Researcher: The target is a nucleotidyltransferase family protein from Chitinophagaceae, possibly just one domain of it, and the binder is a 74-residue minibinder.

Target sequence: MKIKEVLNNLEGDFLDFIRLCNHYEVKYLVIGGYAVGIHGYPRTTKDMDVCIELSEENAEKVETVVKEFGFGSLRLSKDDFLKENYITQLGYEPLRIDILNDLDGVPFSQAWGNKRVVKMLDVPVNFIGYNELLAVKAKAGRPQDLADIHKLKQRNKH

Starting design: MPRLPYIVVAIKFPRRRRRGPESADDDVEGEQEVTAATENGRTLTLRVNATRKEARALALFAARLLAEEEERER

Predicted structure:
Amino acid sequence: MKIKEVLNNLEGDFLDFIRLCNHYEVKYLVIGGYAVGIHGYPRTTKDMDVCIELSEENAEKVETVVKEFGFGSLRLSKDDFLKENYITQLGYEPLRIDILNDLDGVPFSQAWGNKRVVKMLDVPVNFIGYNELLAVKAKAGRPQDLADIHKLKQRNKH
Amino acid sequence: MPRLPYIVVAIKFPRRRRRGPESADDDVEGEQEVTAATENGRTLTLRVNATRKEARALALFAARLLAEEEERER
């Protein structure tokens, strides 16, 4: 119950960001803690982790989204979203959006083709698929990632 | 329309290739670029060699300084 309340409070602001991404046809996948939750293991998460396709066209769309969402004064440009091996974290507690352009261990085109679309409060949200989520976490291999893999596999054995 | 507080921040940091996309490595040092900006476009950018946790603290500090300075100019 408390976990659902935290997710609901954070989801409103995050869904507004996603709505803009959908409007401008950004190729993105929600990953990390929210993706773990969708695949059957809800846990507390404070950030929305979003992986975007690494391309000039997509980076231009992301620049527009970031400006319209309210980060225009930061003067971020498409080049900030084309920079390989960097994370751009927007906002500060409690609202943080991490934007990545590489899944590490899974090609974006594969993950995009296997995405899971879930409607949340009338907003379609593109999530990384189950198998690709496991692959990304296995590559990362941190204690939380391994715990997530274990719990996800338990939930999906039936 | 979501509106963040009067001040917005961004932190750009290198991702460790072997560690994946998550921010679980908050204690690993690296080059960070921290930007805080007001609604009026006033900005402060810091380039620091710090942990991600330290960079977040610096971003909040920079945001508070900009907010205080903007209030004095009114």
């Amino acid at each position: 119950m408390k976990i659902k309340e935290v997710l609901n409070n954070l989801e409103g602001d995050f869904l507004d960001f996603i709505r803009l991404c959908n409007h401008y046809e950004v190729k993105y996948l929600v990953i990390g803690g929210y993706a773990v939750g969708i695949h059957g293991y809800p846990r507390t998460t404070k950030d929305m982790d979003v992986c975007i396709e690494l391309s000039e066209e997509n980076a231009e769309k992301v620049e527009t989204v970031v400006k319209e969402f309210g980060f225009g004064s930061l003067r971020l440009s498409k080049d900030d979203f084309l920079k390989e091996n960097y994370i751009t974290q927007l906002g500060y507690e409690p609202l943080r959006i991490d934007i990545l352009n590489d899944l590490d261990g899974v090609p974006f085109s594969q993950a995009w083709g296997n995405k899971r679309v879930v409607k949340m409060l009338d907003v379609p949200v593109n999530f990384i698929g189950y198998n690709e989520l496991l692959a990304v976490k296995a590559k990362a291999g941190r204690p939380q990632d391994l715990a997530d893999i274990h719990k996800l596999k338990q939930r999906n054995k039936h | 329309m979501p509106r963040l507080p009067y001040i917005v921040v961004a932190i750009k940091f290198p991702r460790r290739r072997r560690r994946g996309p998550e921010s679980a490595d908050d204690d690993v040092e690296g080059e960070q670029e921290v930007t805080a900006a007001t609604e009026n476009g006033r900005t402060l950018t810091l380039r620091v060699n710090a942990t991600r946790k330290e960079a977040r603290a610096l971003a909040l500090f920079a945001a508070r300084l900009l907010a205080e300075e903007e209030e004095r100019e009114r």

Where does the binder sit?

Modeller: Its first strand pairs with the target backbone at I87, Q89 and G91. Nearby, the target offers nonpolar F71, L74 and Y92, and acidic D80 and D102. All structures and binding effects here are computed, not measured.

Researcher: Is the T35I+E39R variant worse at binding than the starting design?

Modeller: No, it is predicted to be better, and becomes the running best. Binder position 35, on the second strand, rests against target L74 before and after, and isoleucine plausibly suits that leucine better than polar threonine does. Loop position 39 has no lasting contact with either charge. Binder L4 also gains target F69. Neither substitution can take sole credit.

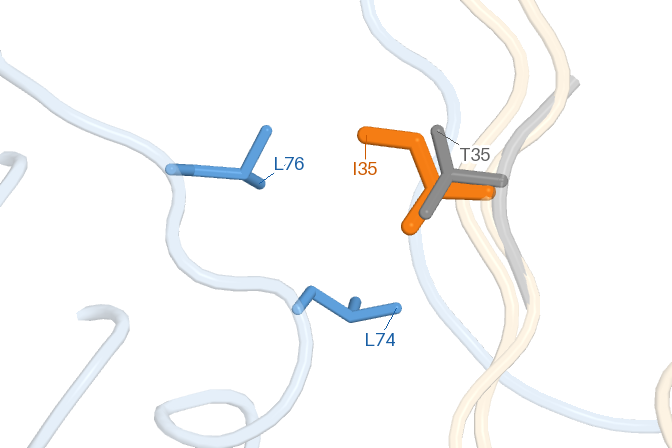
T35I beside target L74 and L76, with the old side chain gray, the new one orange and target residues blue. In every panel, a dashed line is a polar contact in that particular model; the text counts only contacts that most of the models share.

Researcher: Any binding penalty from K12T+A36F?

Modeller: Yes, a predicted penalty, so both are dropped. On the binder's first strand, K12 forms a salt bridge with target D80, while the shorter, neutral threonine touches target T88 instead. On the second strand, F36 only grazes target L74, where alanine had no regular contact. Binder L4 and P5 also lose target Y92, so the cost may be spread around.

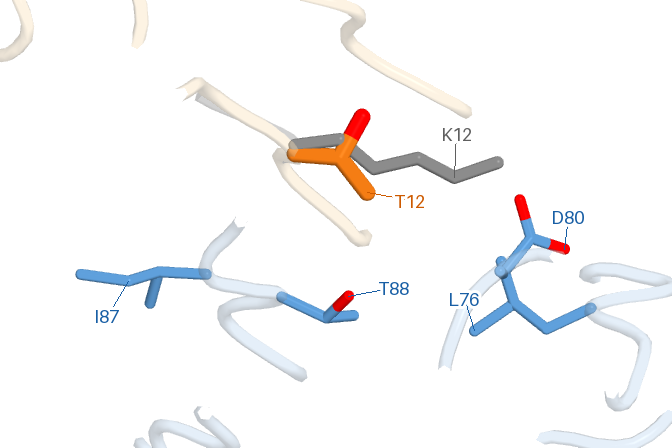
K12T with target L76, D80, I87 and T88.

Researcher: Does F13I+T43L weaken or strengthen the grip?

Modeller: It weakens the predicted grip, and the running best stays. Binder F13, on the first strand, pairs backbones with target I87 and leans against it, while T43, on the third, brushes target S73. The variant cannot be placed reliably, so there are no new contacts to explain the loss.

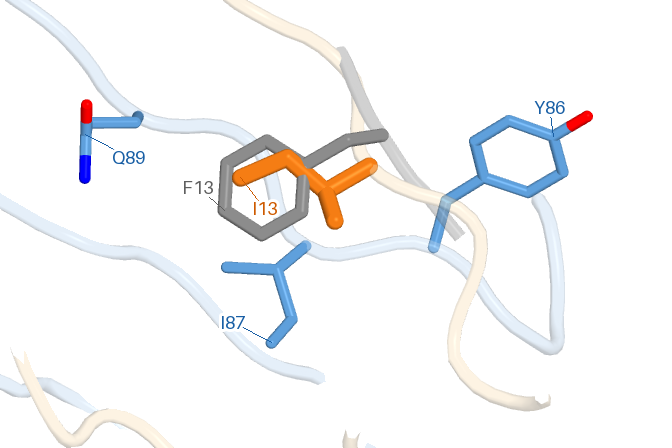
F13I near target Y86, I87 and Q89.

Researcher: What does A10M+K12L do to binding?

Modeller: Predicted binding becomes much weaker, with no dependable pose, and the pair is discarded. Both lie on the binder's first strand. A10 sits against target L74, where methionine might be too bulky, and leucine cannot reproduce K12's salt bridge to target D80. This trial cannot separate the two.

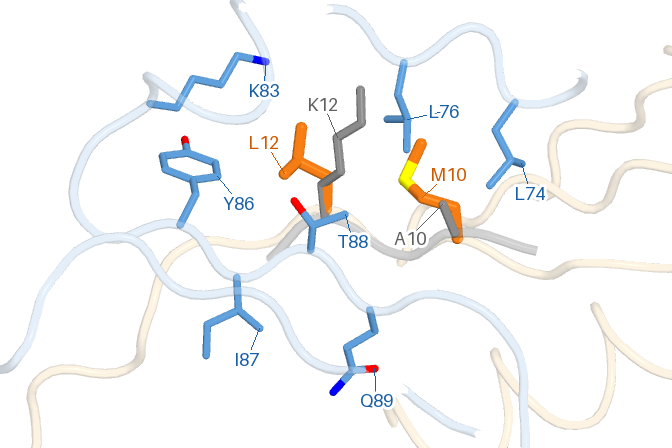
A10M and K12L with target residues including L74, L76 and T88.

Researcher: Is I7L+T43Y+T45R a stronger or weaker binder than the running best?

Modeller: Stronger in the prediction, and all three are kept. On the binder's third strand, Y43 lies against target L74 and R75, where threonine only skimmed S73. R45 makes a salt bridge to target D80, where threonine had no stable contact. Loop position 7 loses its faint touch on target Y92, and binder A10 trades target L74 for L90. The longer third-strand side chains probably help by reaching new surface, though neither is tested alone.

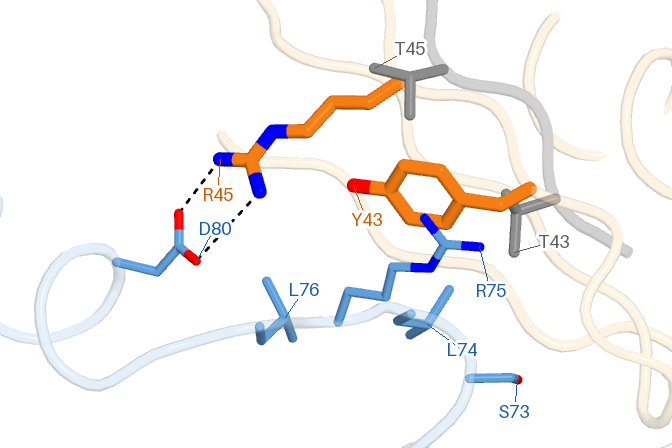
T43Y and T45R with target S73, L74, R75, L76 and D80.

Researcher: Is the Q32V variant worse at binding than the running best?

Modeller: No, it is computed to be better and carries forward. Neither residue at this second-strand position keeps contact with the target, so contacts do not explain the gain. Valine favors strands and may steady the binder's own sheet.

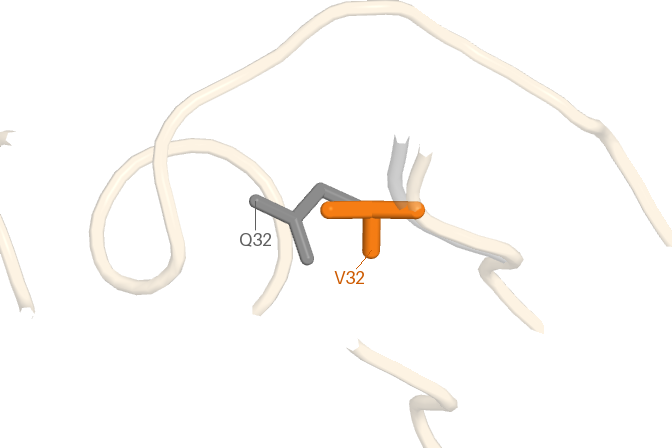
Q32V, with no target residue near enough to draw.

Researcher: Is there a binding penalty from L4N+I11V+E33I?

Modeller: Yes, a large predicted one, and none is kept. Binder loop residue L4 has no persistent contact at this stage, and first-strand I11 pairs with the backbone of target Q89. Second-strand E33 bridges to target K83 while sitting near like-charged D80, so isoleucine would remove both attraction and repulsion. With no trustworthy pose for the variant, the cause remains open.

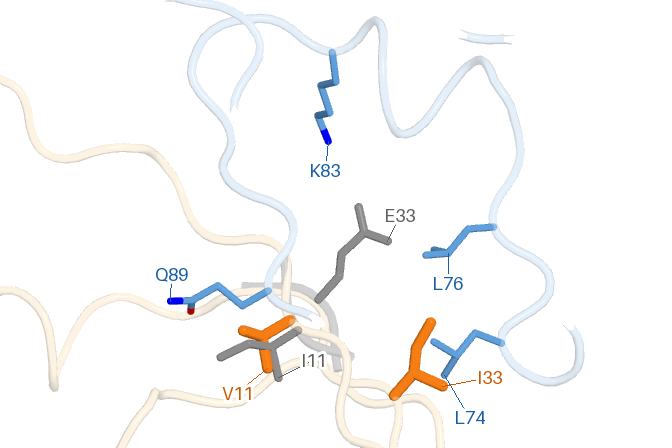
I11V and E33I with target L74, L76, K83 and Q89.

Researcher: Does K12Y+R17H+L60E loosen or tighten the hold?

Modeller: It greatly loosens the modelled hold, so the running best stands. Binder position 12 leaves target D80 and T88 to pair with I87. In the following loop, H17 loses arginine's hydrogen bond to target N85 and its salt bridges to D102 and D104. On the binder's helix, E60 swaps leucine's contact with target Y92 for a salt bridge to R96. The pose shifts, and binder V8 replaces V9 opposite target G91. This suggests a slipped strand pairing that the new bridge cannot make up for.

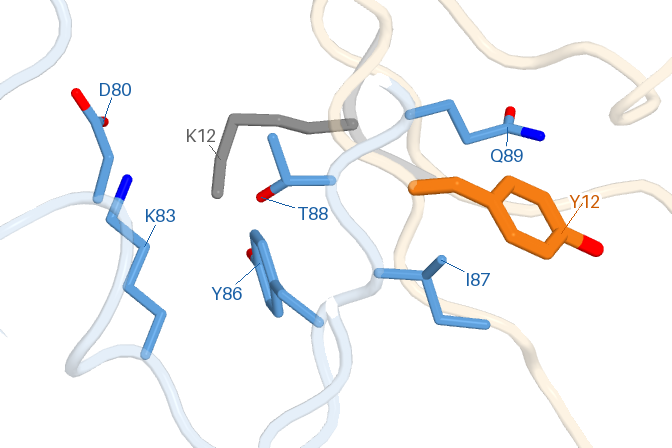
K12Y with target residues including D80, I87 and T88.

Researcher: What consequence does I11L+E31L have?

Modeller: Binding is expected to weaken, and both are left out. Binder L11 keeps the backbone bond to target Q89, although leucine favors strands less than isoleucine. On the second strand, E31 has a hydrogen bond to target Y86 involving the backbone, whereas L31 hardly reaches that residue. Binder E33 also loses its bridge to target K83. These polar losses may contribute.

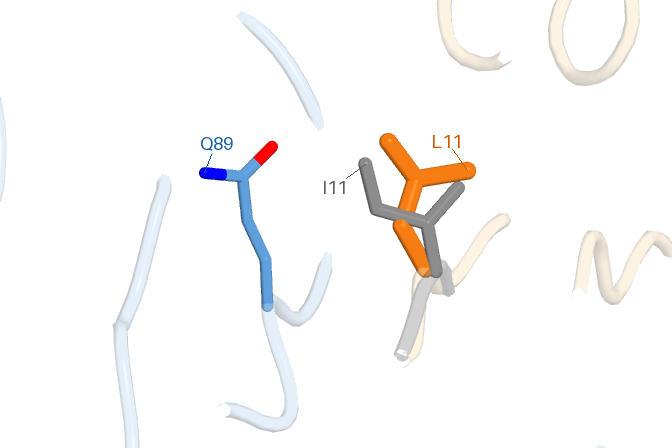
I11L beside target Q89.

Researcher: Is V8L+F13V stronger or weaker than the running best?

Modeller: It is predicted to be stronger and becomes the running best. Just before the binder's first strand, L8 keeps valine's contact with target F71 but not L74. V13 retains the backbone pairing with target I87 while giving up the ring's contacts with I87 and Q89. Binder P2 gains target L95. The contacts offer no clear explanation, but position 13 evidently need not be aromatic.

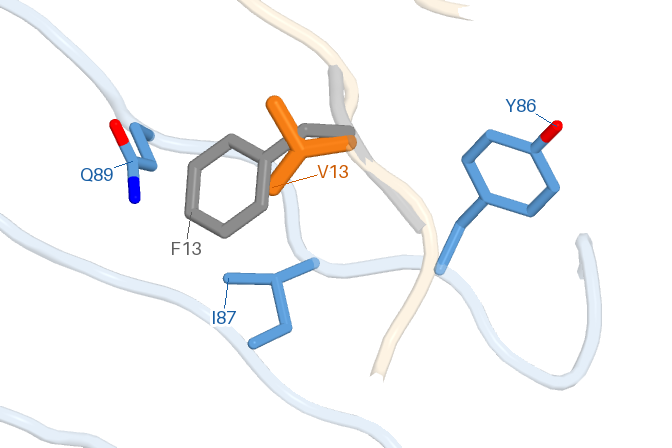
F13V near target Y86, I87 and Q89.

Researcher: Does R15E+R16E+A36K bind worse than the running best?

Modeller: Yes, far worse by prediction, with no reliable placement, so it is dropped. Binder loop residue R15 pairs with the backbone of target N85, lies along I87 and L100, and forms a salt bridge with D102. Glutamate there would probably repel that aspartate. Binder R16 and A36 only brush target R142 and L74 respectively, but their substitutions may contribute too.

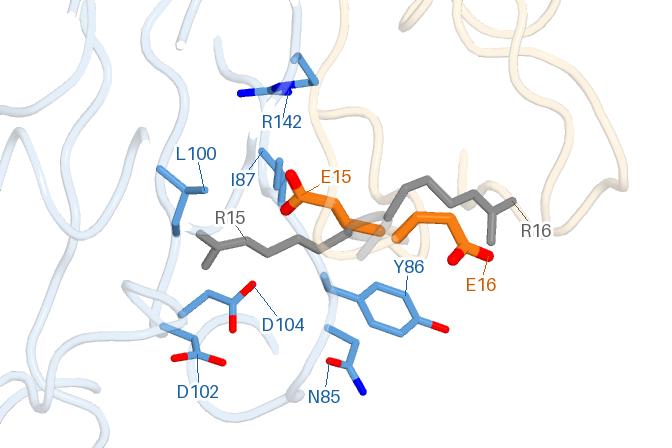
R15E and R16E with target residues including N85, D102, D104 and R142.

Researcher: Any penalty from T51S?

Modeller: None is predicted, and no bonus either, so threonine stays. This binder loop position has no sustained target contact with either small hydroxyl side chain. A new contact between binder R19 and target G141 brings no evident benefit.

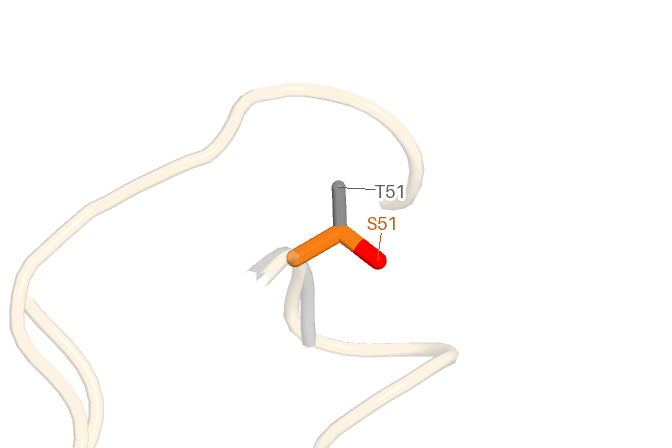
T51S, with no target residue within drawing range.

Researcher: Does K12L+R15K weaken or strengthen the grip?

Modeller: Neither: the computed grip is essentially unchanged, and the running best remains. Binder L12 still touches target D80 but loses the salt bridge and hydrogen bond. K15 preserves arginine's links to target N85, I87 and D102, losing L100, while binder L4 and P5 gain contacts. So the charge at 12 looks dispensable here, perhaps because binder R45 can serve target D80. That casts some suspicion on A10M in the earlier pair, although the background differs.

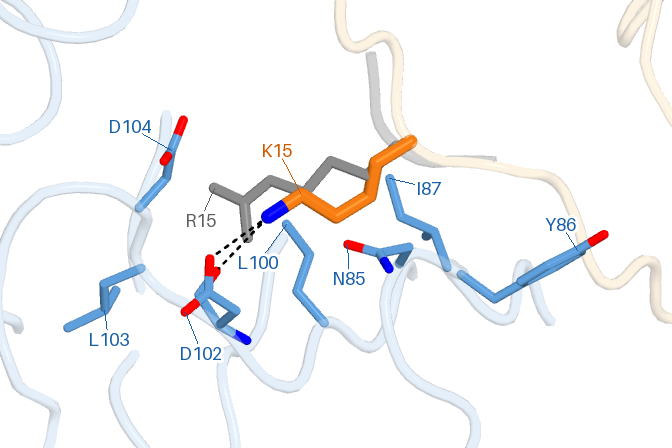
R15K with target residues including N85, I87, L100 and D102.

Researcher: How does L7F+S23M+A37M affect binding?

Modeller: Predicted binding becomes much weaker, and all three are discarded. Binder L7 by now rests on target Y92, which phenylalanine only skims. Second-strand A37 touches target S73 and L74, whereas methionine keeps only S73. Loop position 23 stays out of regular contact. Binder R3 and K12 lose their bridges to target D13 and D80, so the extra bulk may disturb the wider fit.

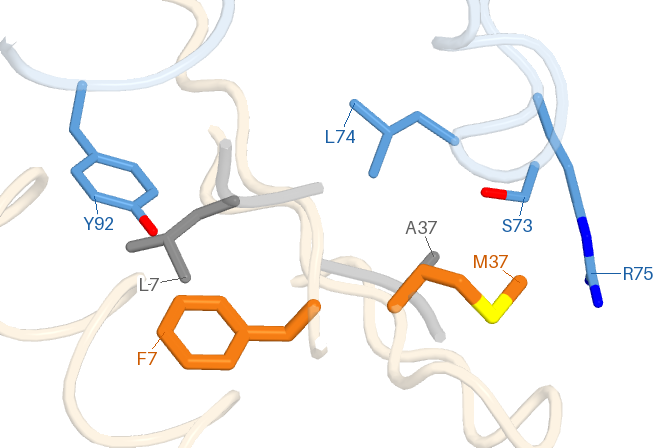
A37M and L7F with target S73, L74, R75 and Y92.

Researcher: Is E31R+Y43K a stronger or weaker binder?

Modeller: Much weaker in the model, so neither is adopted. Binder R31 keeps the backbone-mediated bond to target Y86. K43 still lies against target L74 and R75, but puts a positive charge beside that arginine, a plausible source of repulsion. Binder Y6 also loses target F71, and K12 loses its bridge to target D80.

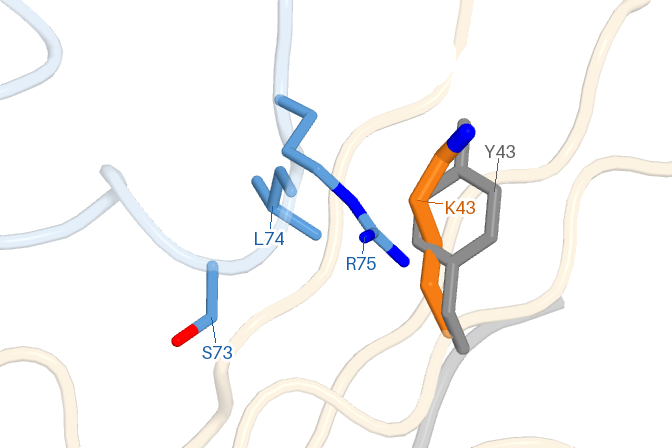
Y43K beside target S73, L74 and R75.

Researcher: Is A36V+R39N worse at binding than the running best?

Modeller: Yes, it is predicted to be far worse and is not kept. Binder V36 grazes target L74 just as alanine does, and N39 loses arginine's slight touch on target S73. Those local differences hardly explain the drop. Farther away, binder P2, R3 and Y6 lose target L95, D13 and F71 respectively, suggesting a looser N-terminal segment.

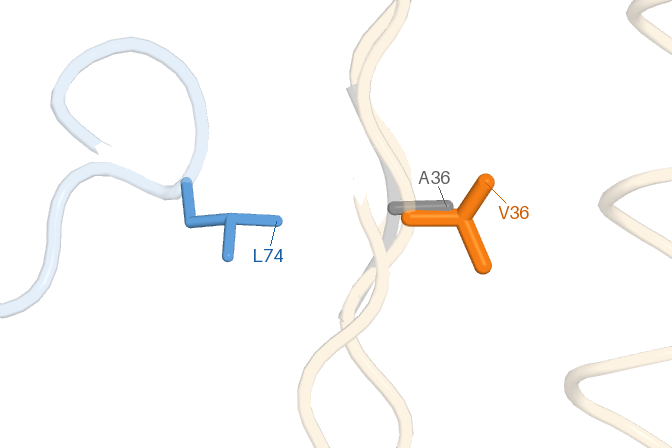
A36V beside target L74.

Researcher: Which design is best overall?

Modeller: The one carrying I7L+V8L+F13V+Q32V+T35I+E39R+T43Y+T45R. It is predicted to bind far better than the start, with a confidently modelled interface.

Final design: MPRLPYLLVAIKVPRRRRRGPESADDDVEGEVEVIAATRNGRYLRLRVNATRKEARALALFAARLLAEEEERER

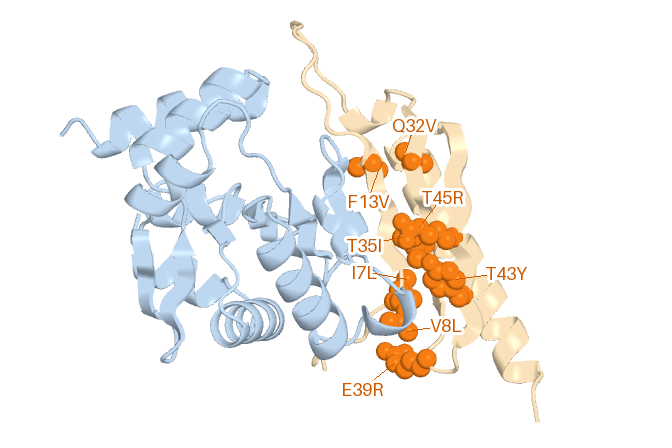
The whole final complex, with the target pale blue, the binder pale orange and side chains that differ from the start as orange spheres.

Researcher: What does this target want from a binder?

Modeller: The predictions favor a strand held in register, with binder V9, I11, V13 and R15 pairing with target G91, Q89, I87 and N85. Around it they favor nonpolar or aromatic side chains: binder Y6 and L8 at target F71, L7 and L60 at target Y92, and I35 and Y43 at target L74. Valine is preferred to glutamine at binder position 32, away from the interface.

Positive side chains suit the target's acidic spots: binder R3 at D13 and D16, R45 at D80, R17 at D104, and arginine or lysine at 15 facing D102. Binder K12 also meets target D80, though leucine can be tolerated there.

The predictions argue against an acid at binder position 15, a positive charge at 43, a ring at 7, and anything larger than alanine at 10, 36 or 37. Each of those warnings comes from combined substitutions, so it marks a likely risk without proving a cause.